Q: The target is a bacterial CENP-V/GFA domain-containing protein: MSEIQGSCLCGSVNLSTAKINPHIAACHCNMCRKWGGGALLGVECNDDISFSGEENIAVYQSSQWAERGFCKQCGSHLFYRLKENNHYFIPAGIFDQSEDLLFDLQVFIEEKPEYYSFANQTKNLTGEELLAQFSSDRSQ

The starting binder is a nanobody: QLQLVESGGGLVQAGGSLRLSCTASGSAYIMGWFRQGPGKEREFVAYISSDGSSKYYADSVKGRFTISRDNAKNTLYLQMNSLKSEDTAVYYCAAADGFLGLSVVWGKGTRVTVSS

What does the site look like?

A: Target Tyr80, Phe89, Phe108, Leu131 and Phe134 form a largely nonpolar surface, with Trp65 and the acidic Glu84, Glu110 and Glu111 also within the binder's reach. Numbering is sequential along each chain, not an antibody scheme. All structures and outcomes here are computed, and none is measured.

Q: What would you anticipate from A94K/L100I?

A: A predicted decline. Binder Ala94 grazes target Leu131, while binder Leu100 rests on target Ala25, Phe89 and Val107. The variant has no reliable pose, so contacts cannot apportion the blame. The start remains the working design.

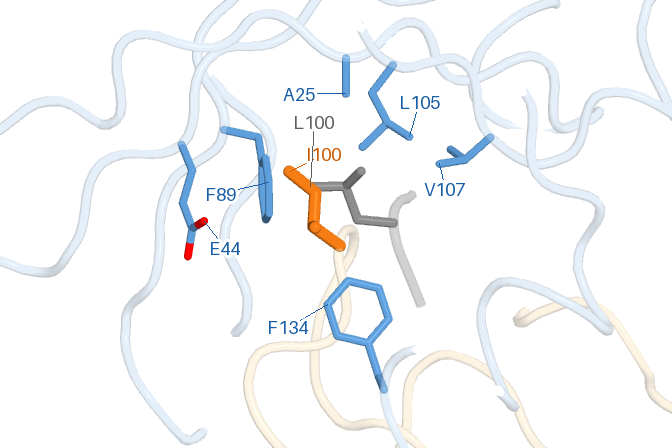
L100I near target Ala25, Phe89 and Val107, with the old side chain gray, the new one orange and target residues blue. These views use one predicted model apiece and draw its polar contacts as dashes; some don't hold up in repeat predictions, and the text doesn't count them.

Q: Will the target be bound less tightly after Y47N/S103L?

A: Yes, less tightly, by prediction. Binder Tyr47 hydrogen-bonds to target Glu110 and lies against Gly127, Glu128 and Leu131. Asparagine probably cannot cover that surface, but this design cannot be placed with confidence, and neither substitution is isolated.

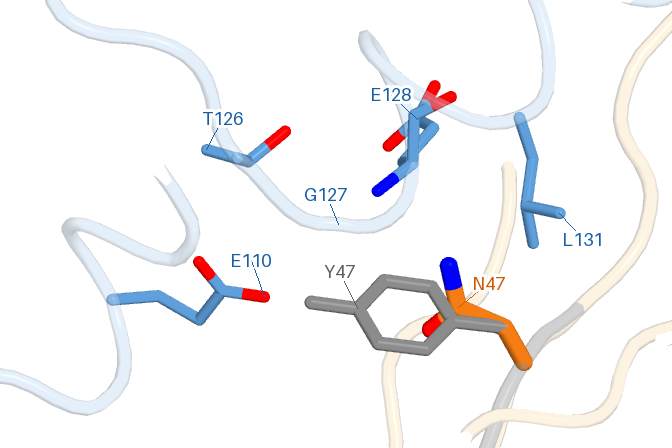
Y47N, laid onto the earlier pose, near target Glu110, Glu128 and Leu131.

Q: Assess whether F99T/S103Y damages binding.

A: It doesn't; predicted binding is about level. Binder Phe99 touches target Cys27, Cys32, Leu40, Tyr80 and Phe89, of which the smaller threonine keeps Cys32 and Tyr80. Binder Tyr103 leans on target Trp65 and Glu84, which serine scarcely reaches. Loss and gain may cancel, and the working design stays unchanged.

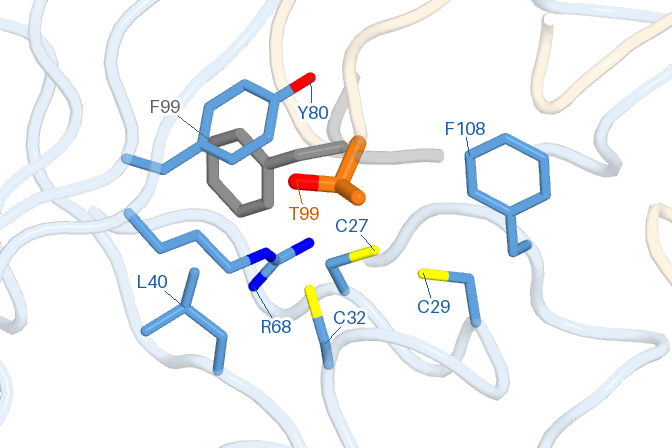
F99T near target Cys27, Cys32, Leu40 and Tyr80.

Q: What outcome would you expect from F99I/S103K?

A: A predicted improvement. Binder Ile99 retains nonpolar contact with target Cys27, Tyr80 and Phe89. Binder Lys103 lies along target Trp65 and forms a salt bridge with Glu84, a plausible gain over serine, though the credit cannot be divided. Elsewhere, binder Ser27 and Gly98 gain backbone hydrogen bonds to target Gln64 and Tyr80, respectively. This becomes the working design.

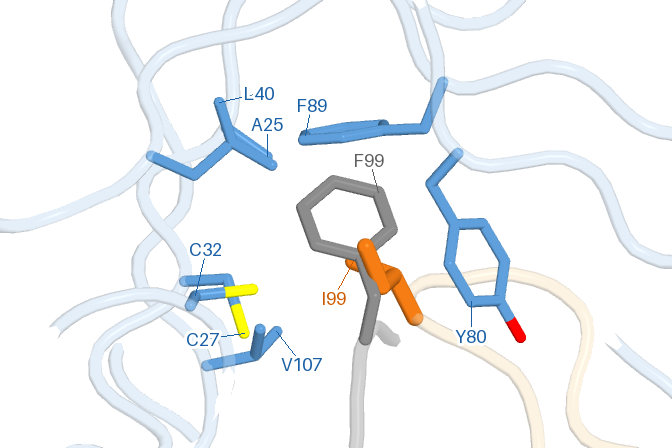
F99I near target Cys27, Tyr80 and Phe89.

Q: Does I30L/L100A loosen the hold on the target?

A: Yes, the modelled hold is weaker. Binder Leu30 adds target Gly127 and Leu131 to isoleucine's contact with Phe108. However, binder Ala100 loses target Ala25 and Glu44, keeping only Phe89. The shortened side chain may cost more than the other gains.

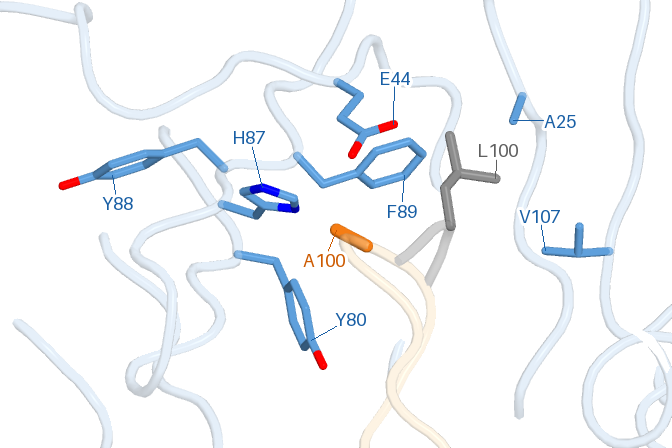
L100A near target Ala25, Glu44 and Phe89.

Q: Is S49R damaging to binding?

A: It is; predicted binding suffers. Binder Ser49 only brushes target Asn30 and Glu111. The much longer arginine may lack room among its present neighbours, but there is no dependable pose to confirm that.

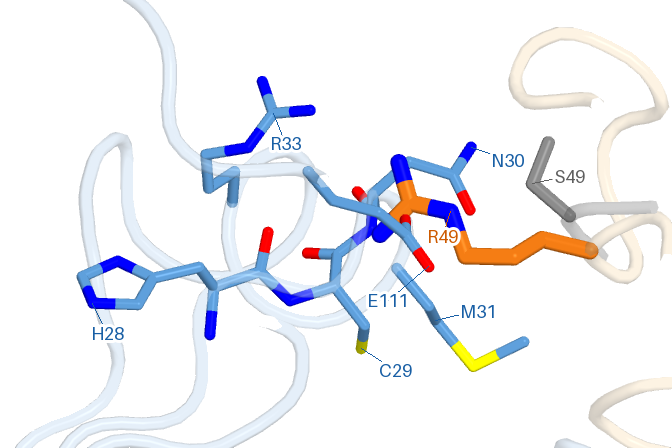
S49R, laid onto the earlier pose, near target Cys29, Asn30 and Glu111.

Q: If you tried D51V, what would you anticipate?

A: A decline in computed binding. Binder Asp51 hydrogen-bonds to target Asn30 and forms a salt bridge with Lys34. Valine still touches Asn30, but its side chain can make neither polar interaction, which probably explains the loss.

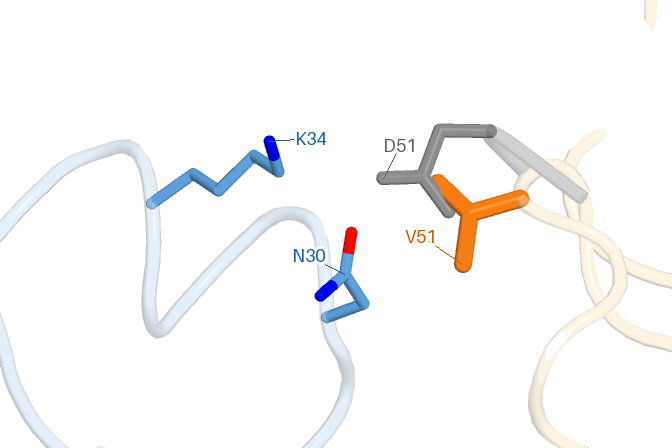
D51V beside target Asn30 and Lys34.

Q: Will binding be weaker after L102I/K103L?

A: Yes, it is predicted to weaken. Binder Ile102 keeps leucine's contacts with target Leu130 and Phe134. Binder Leu103 still meets target Trp65 but has no charge to pair with Glu84. That lost salt bridge is the likelier cause, although the substitutions come together.

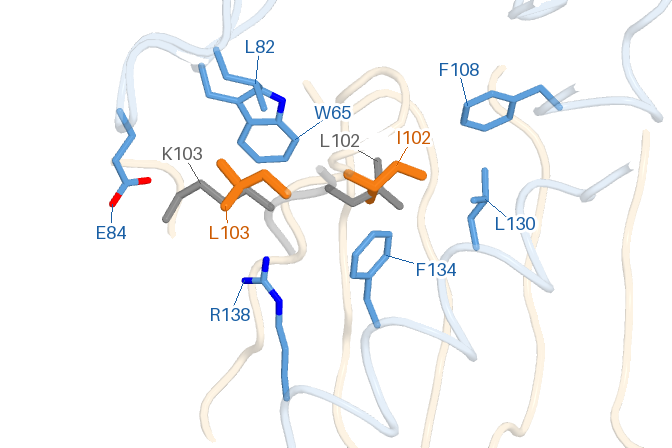
L102I/K103L near target Trp65, Glu84, Leu130 and Phe134.

Q: Assess whether I30L/L100K harms binding.

A: It does; modelled binding suffers. Binder Leu30 again broadens its contacts, and binder Lys100 forms a salt bridge with target Glu44, keeping Phe89 but losing Ala25. Burying a charge there may cost more than the bridge returns. I30L appears in both this design and I30L/L100A, so it could also be responsible.

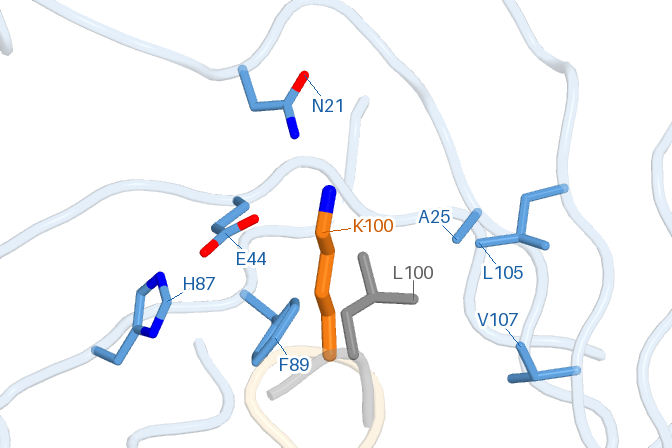
L100K near target Ala25, Glu44 and Phe89.

Q: What would you expect of Y29D?

A: An improvement in predicted binding. Binder Tyr29 touches target Cys29 and Met31, whereas aspartate keeps only Met31. Binder Ser49 and the backbone of binder Asp51 gain contacts with target Asn30, so removing the ring may let this region settle closer. The substitution joins the working design.

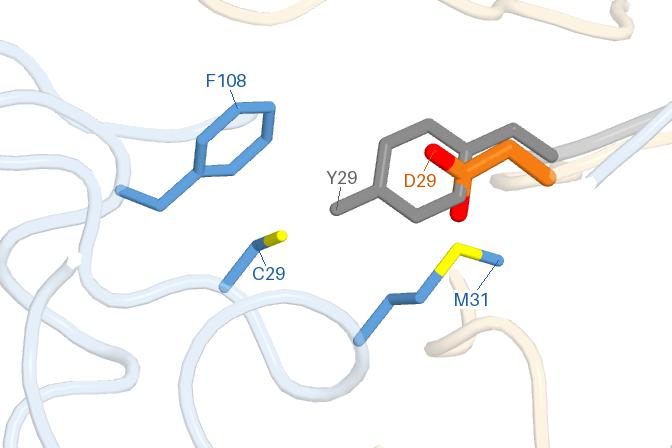
Y29D near target Cys29, Met31 and Phe108.

Q: Is the target held less tightly after D51F?

A: Yes, less tightly in the prediction. Binder Phe51 spreads over target Asn30, Met31 and Lys34 and retains the backbone hydrogen bond, but aspartate's side-chain hydrogen bond and salt bridge disappear. As with valine, nonpolar contact seems a poor exchange here.

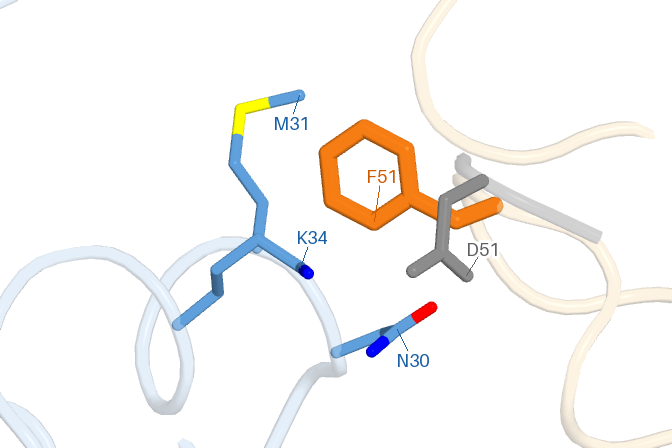
D51F near target Asn30, Met31 and Lys34.

Q: Does D97F damage binding?

A: It does; predicted binding suffers greatly. Binder Asp97 hydrogen-bonds to target Ser63 and Tyr80 while touching Trp65. Phenylalanine keeps only the Trp65 contact, suggesting that the two hydroxyl groups need a polar partner.

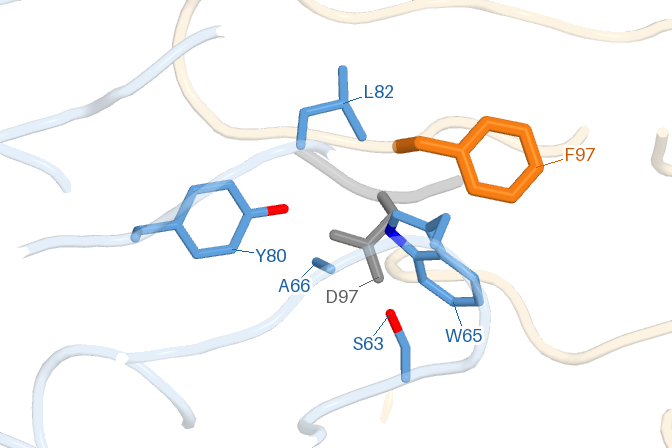
D97F near target Ser63, Trp65 and Tyr80.

Q: What outcome would you anticipate for S53Q?

A: Essentially no predicted change. Binder Ser53 hardly reaches target Asn30, and glutamine finds no lasting partner, so little seems at stake. The working design keeps serine.

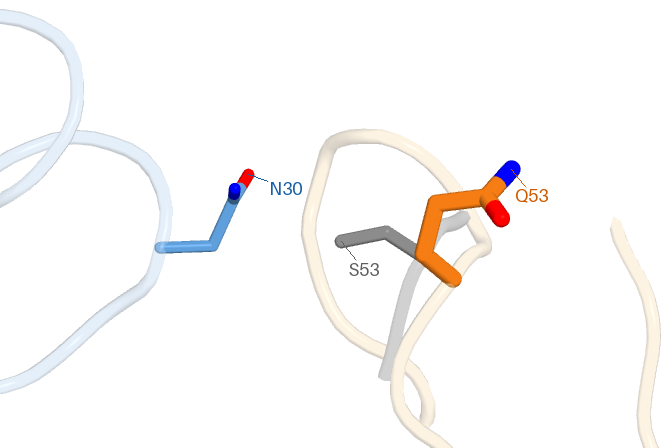
S53Q near target Asn30.

Q: Will S49R weaken binding in the present working design?

A: No, predicted binding is far tighter. Binder Ser49 touches target Asn30, whereas arginine extends across target Cys29, Phe108 and Glu111, forming a salt bridge with the glutamate. The only sequence difference from the earlier S49R design is Y29D. Since binder Tyr29 also contacts target Cys29, its removal plausibly frees the space arginine needs. S49R is carried forward.

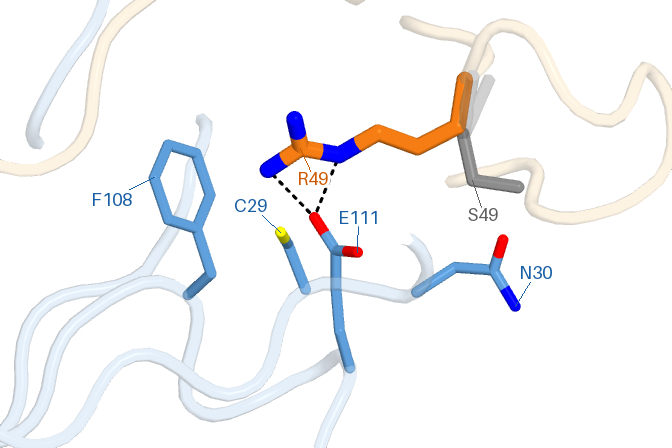
S49R near target Cys29, Phe108 and Glu111.

Q: Assess whether D97V/I99F hurts binding.

A: It does; computed binding falls sharply. Binder Val97 loses the hydrogen bonds to target Ser63 and Tyr80, and the pose shifts. Binder Phe99 keeps isoleucine's partners and adds target Leu40. Given D97F, losing the aspartate is the stronger suspect.

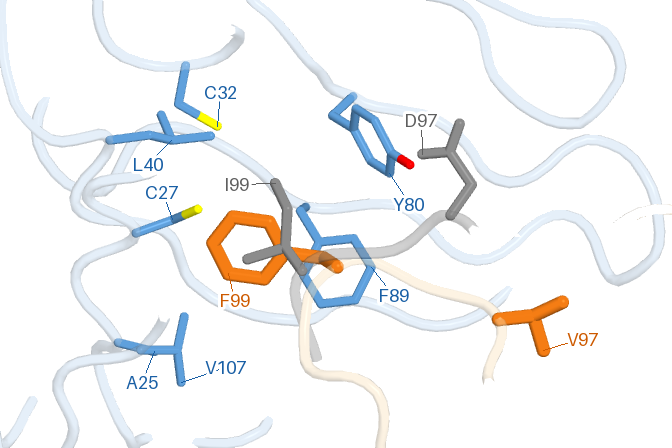
D97V/I99F with target Cys27, Leu40, Tyr80 and Phe89.

Q: If you tried G98P/L102V, what would you expect?

A: A large predicted decline. Binder Pro98 touches target Phe108 but loses glycine's backbone hydrogen bond to target Tyr80, and may strain the loop. Binder Leu102 spans target Phe108, Leu130, Leu131 and Phe134, while the shorter valine reaches only Phe134. Either loss could matter.

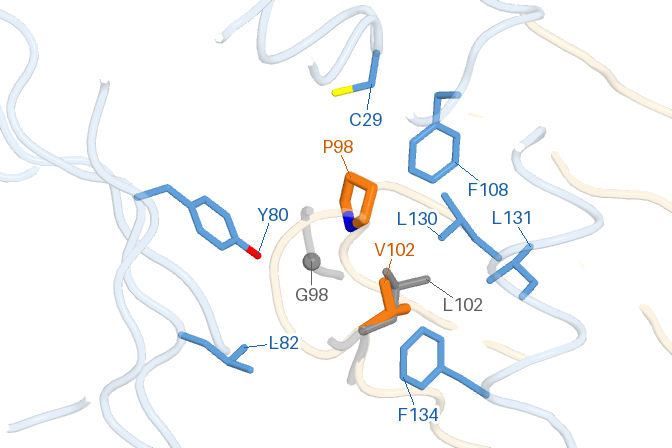
G98P/L102V near target Tyr80, Phe108 and Phe134.

Q: Will the target be bound less tightly after A96F?

A: Yes, in the model. Both alanine and phenylalanine at binder position 96 only skim target Trp65, so direct contacts explain little. The ring may disturb its neighbours, since binder Leu102 loses contact with target Phe108.

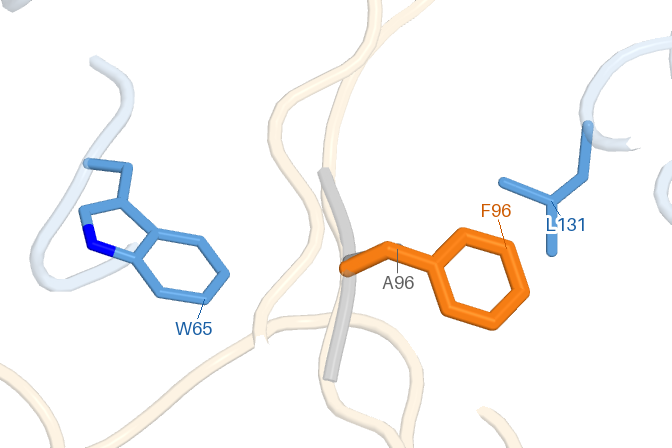
A96F near target Trp65 and Leu131.

Q: Does G26L/G98Y damage binding?

A: It does; predicted binding suffers badly. Binder Leu26 settles against target Gln64, which glycine only grazes. Binder Tyr98 reaches target Cys32, Arg68, Tyr80 and Phe108. Yet its backbone hydrogen bond to Tyr80 is gone, and the bonds between binder Ser27 and target Gln64 rearrange. Replacing either flexible glycine may distort a loop despite the added contacts.

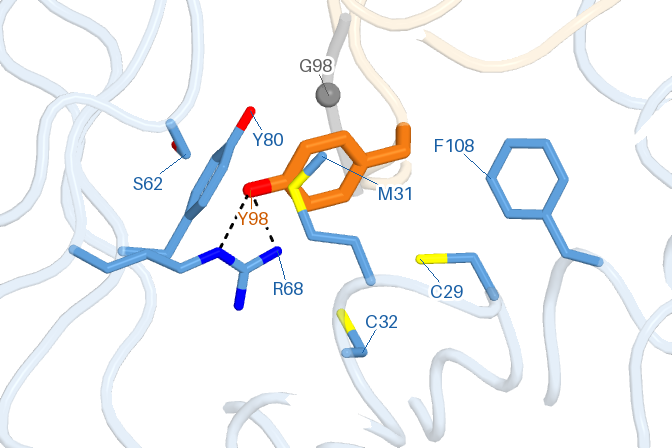
G98Y near target Cys32, Arg68, Tyr80 and Phe108.

Q: Which design is best overall?

A: The one carrying Y29D/S49R/F99I/S103K, with a confidently modelled interface and far better predicted binding than the start: QLQLVESGGGLVQAGGSLRLSCTASGSADIMGWFRQGPGKEREFVAYIRSDGSSKYYADSVKGRFTISRDNAKNTLYLQMNSLKSEDTAVYYCAAADGILGLKVVWGKGTRVTVSS

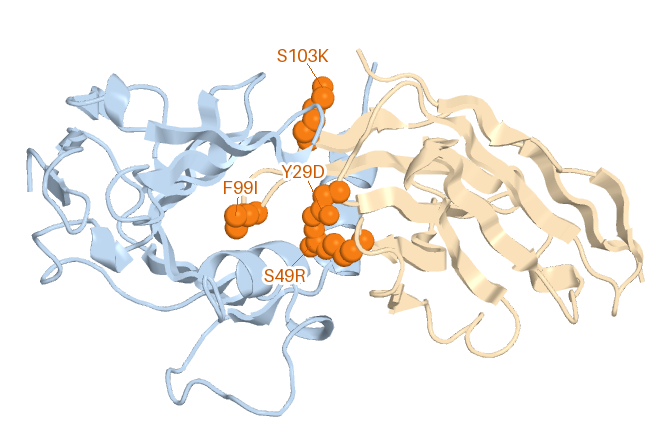
The final complex, with the target pale blue, the binder pale orange and the side chains of Y29D/S49R/F99I/S103K as orange spheres.

Q: What does this target want from a binder?

A: The predictions favor a nonpolar core with well-placed polar partners. Binder Asp97 supplies hydrogen bonds to target Ser63 and Tyr80, and the backbone of binder Gly98 also bonds to that tyrosine. Hydrophobic side chains at binder positions 99, 100 and 102 cover the surface around target Phe89 and Phe134, while binder Tyr47 offers both a ring for target Leu131 and a hydroxyl for the nearby glutamates.

Long, positive side chains at binder positions 49 and 103 suit target Glu111 and Glu84, respectively, though Arg49 is favored with the small Asp29 in the binder and disfavored with Tyr29. The predictions argue against nonpolar replacements for binder Asp51 or Asp97 and against bulk at position 96. Less certainly, because those substitutions come in pairs, they discourage replacing binder Gly98 or shrinking Tyr47, Leu100 or Leu102.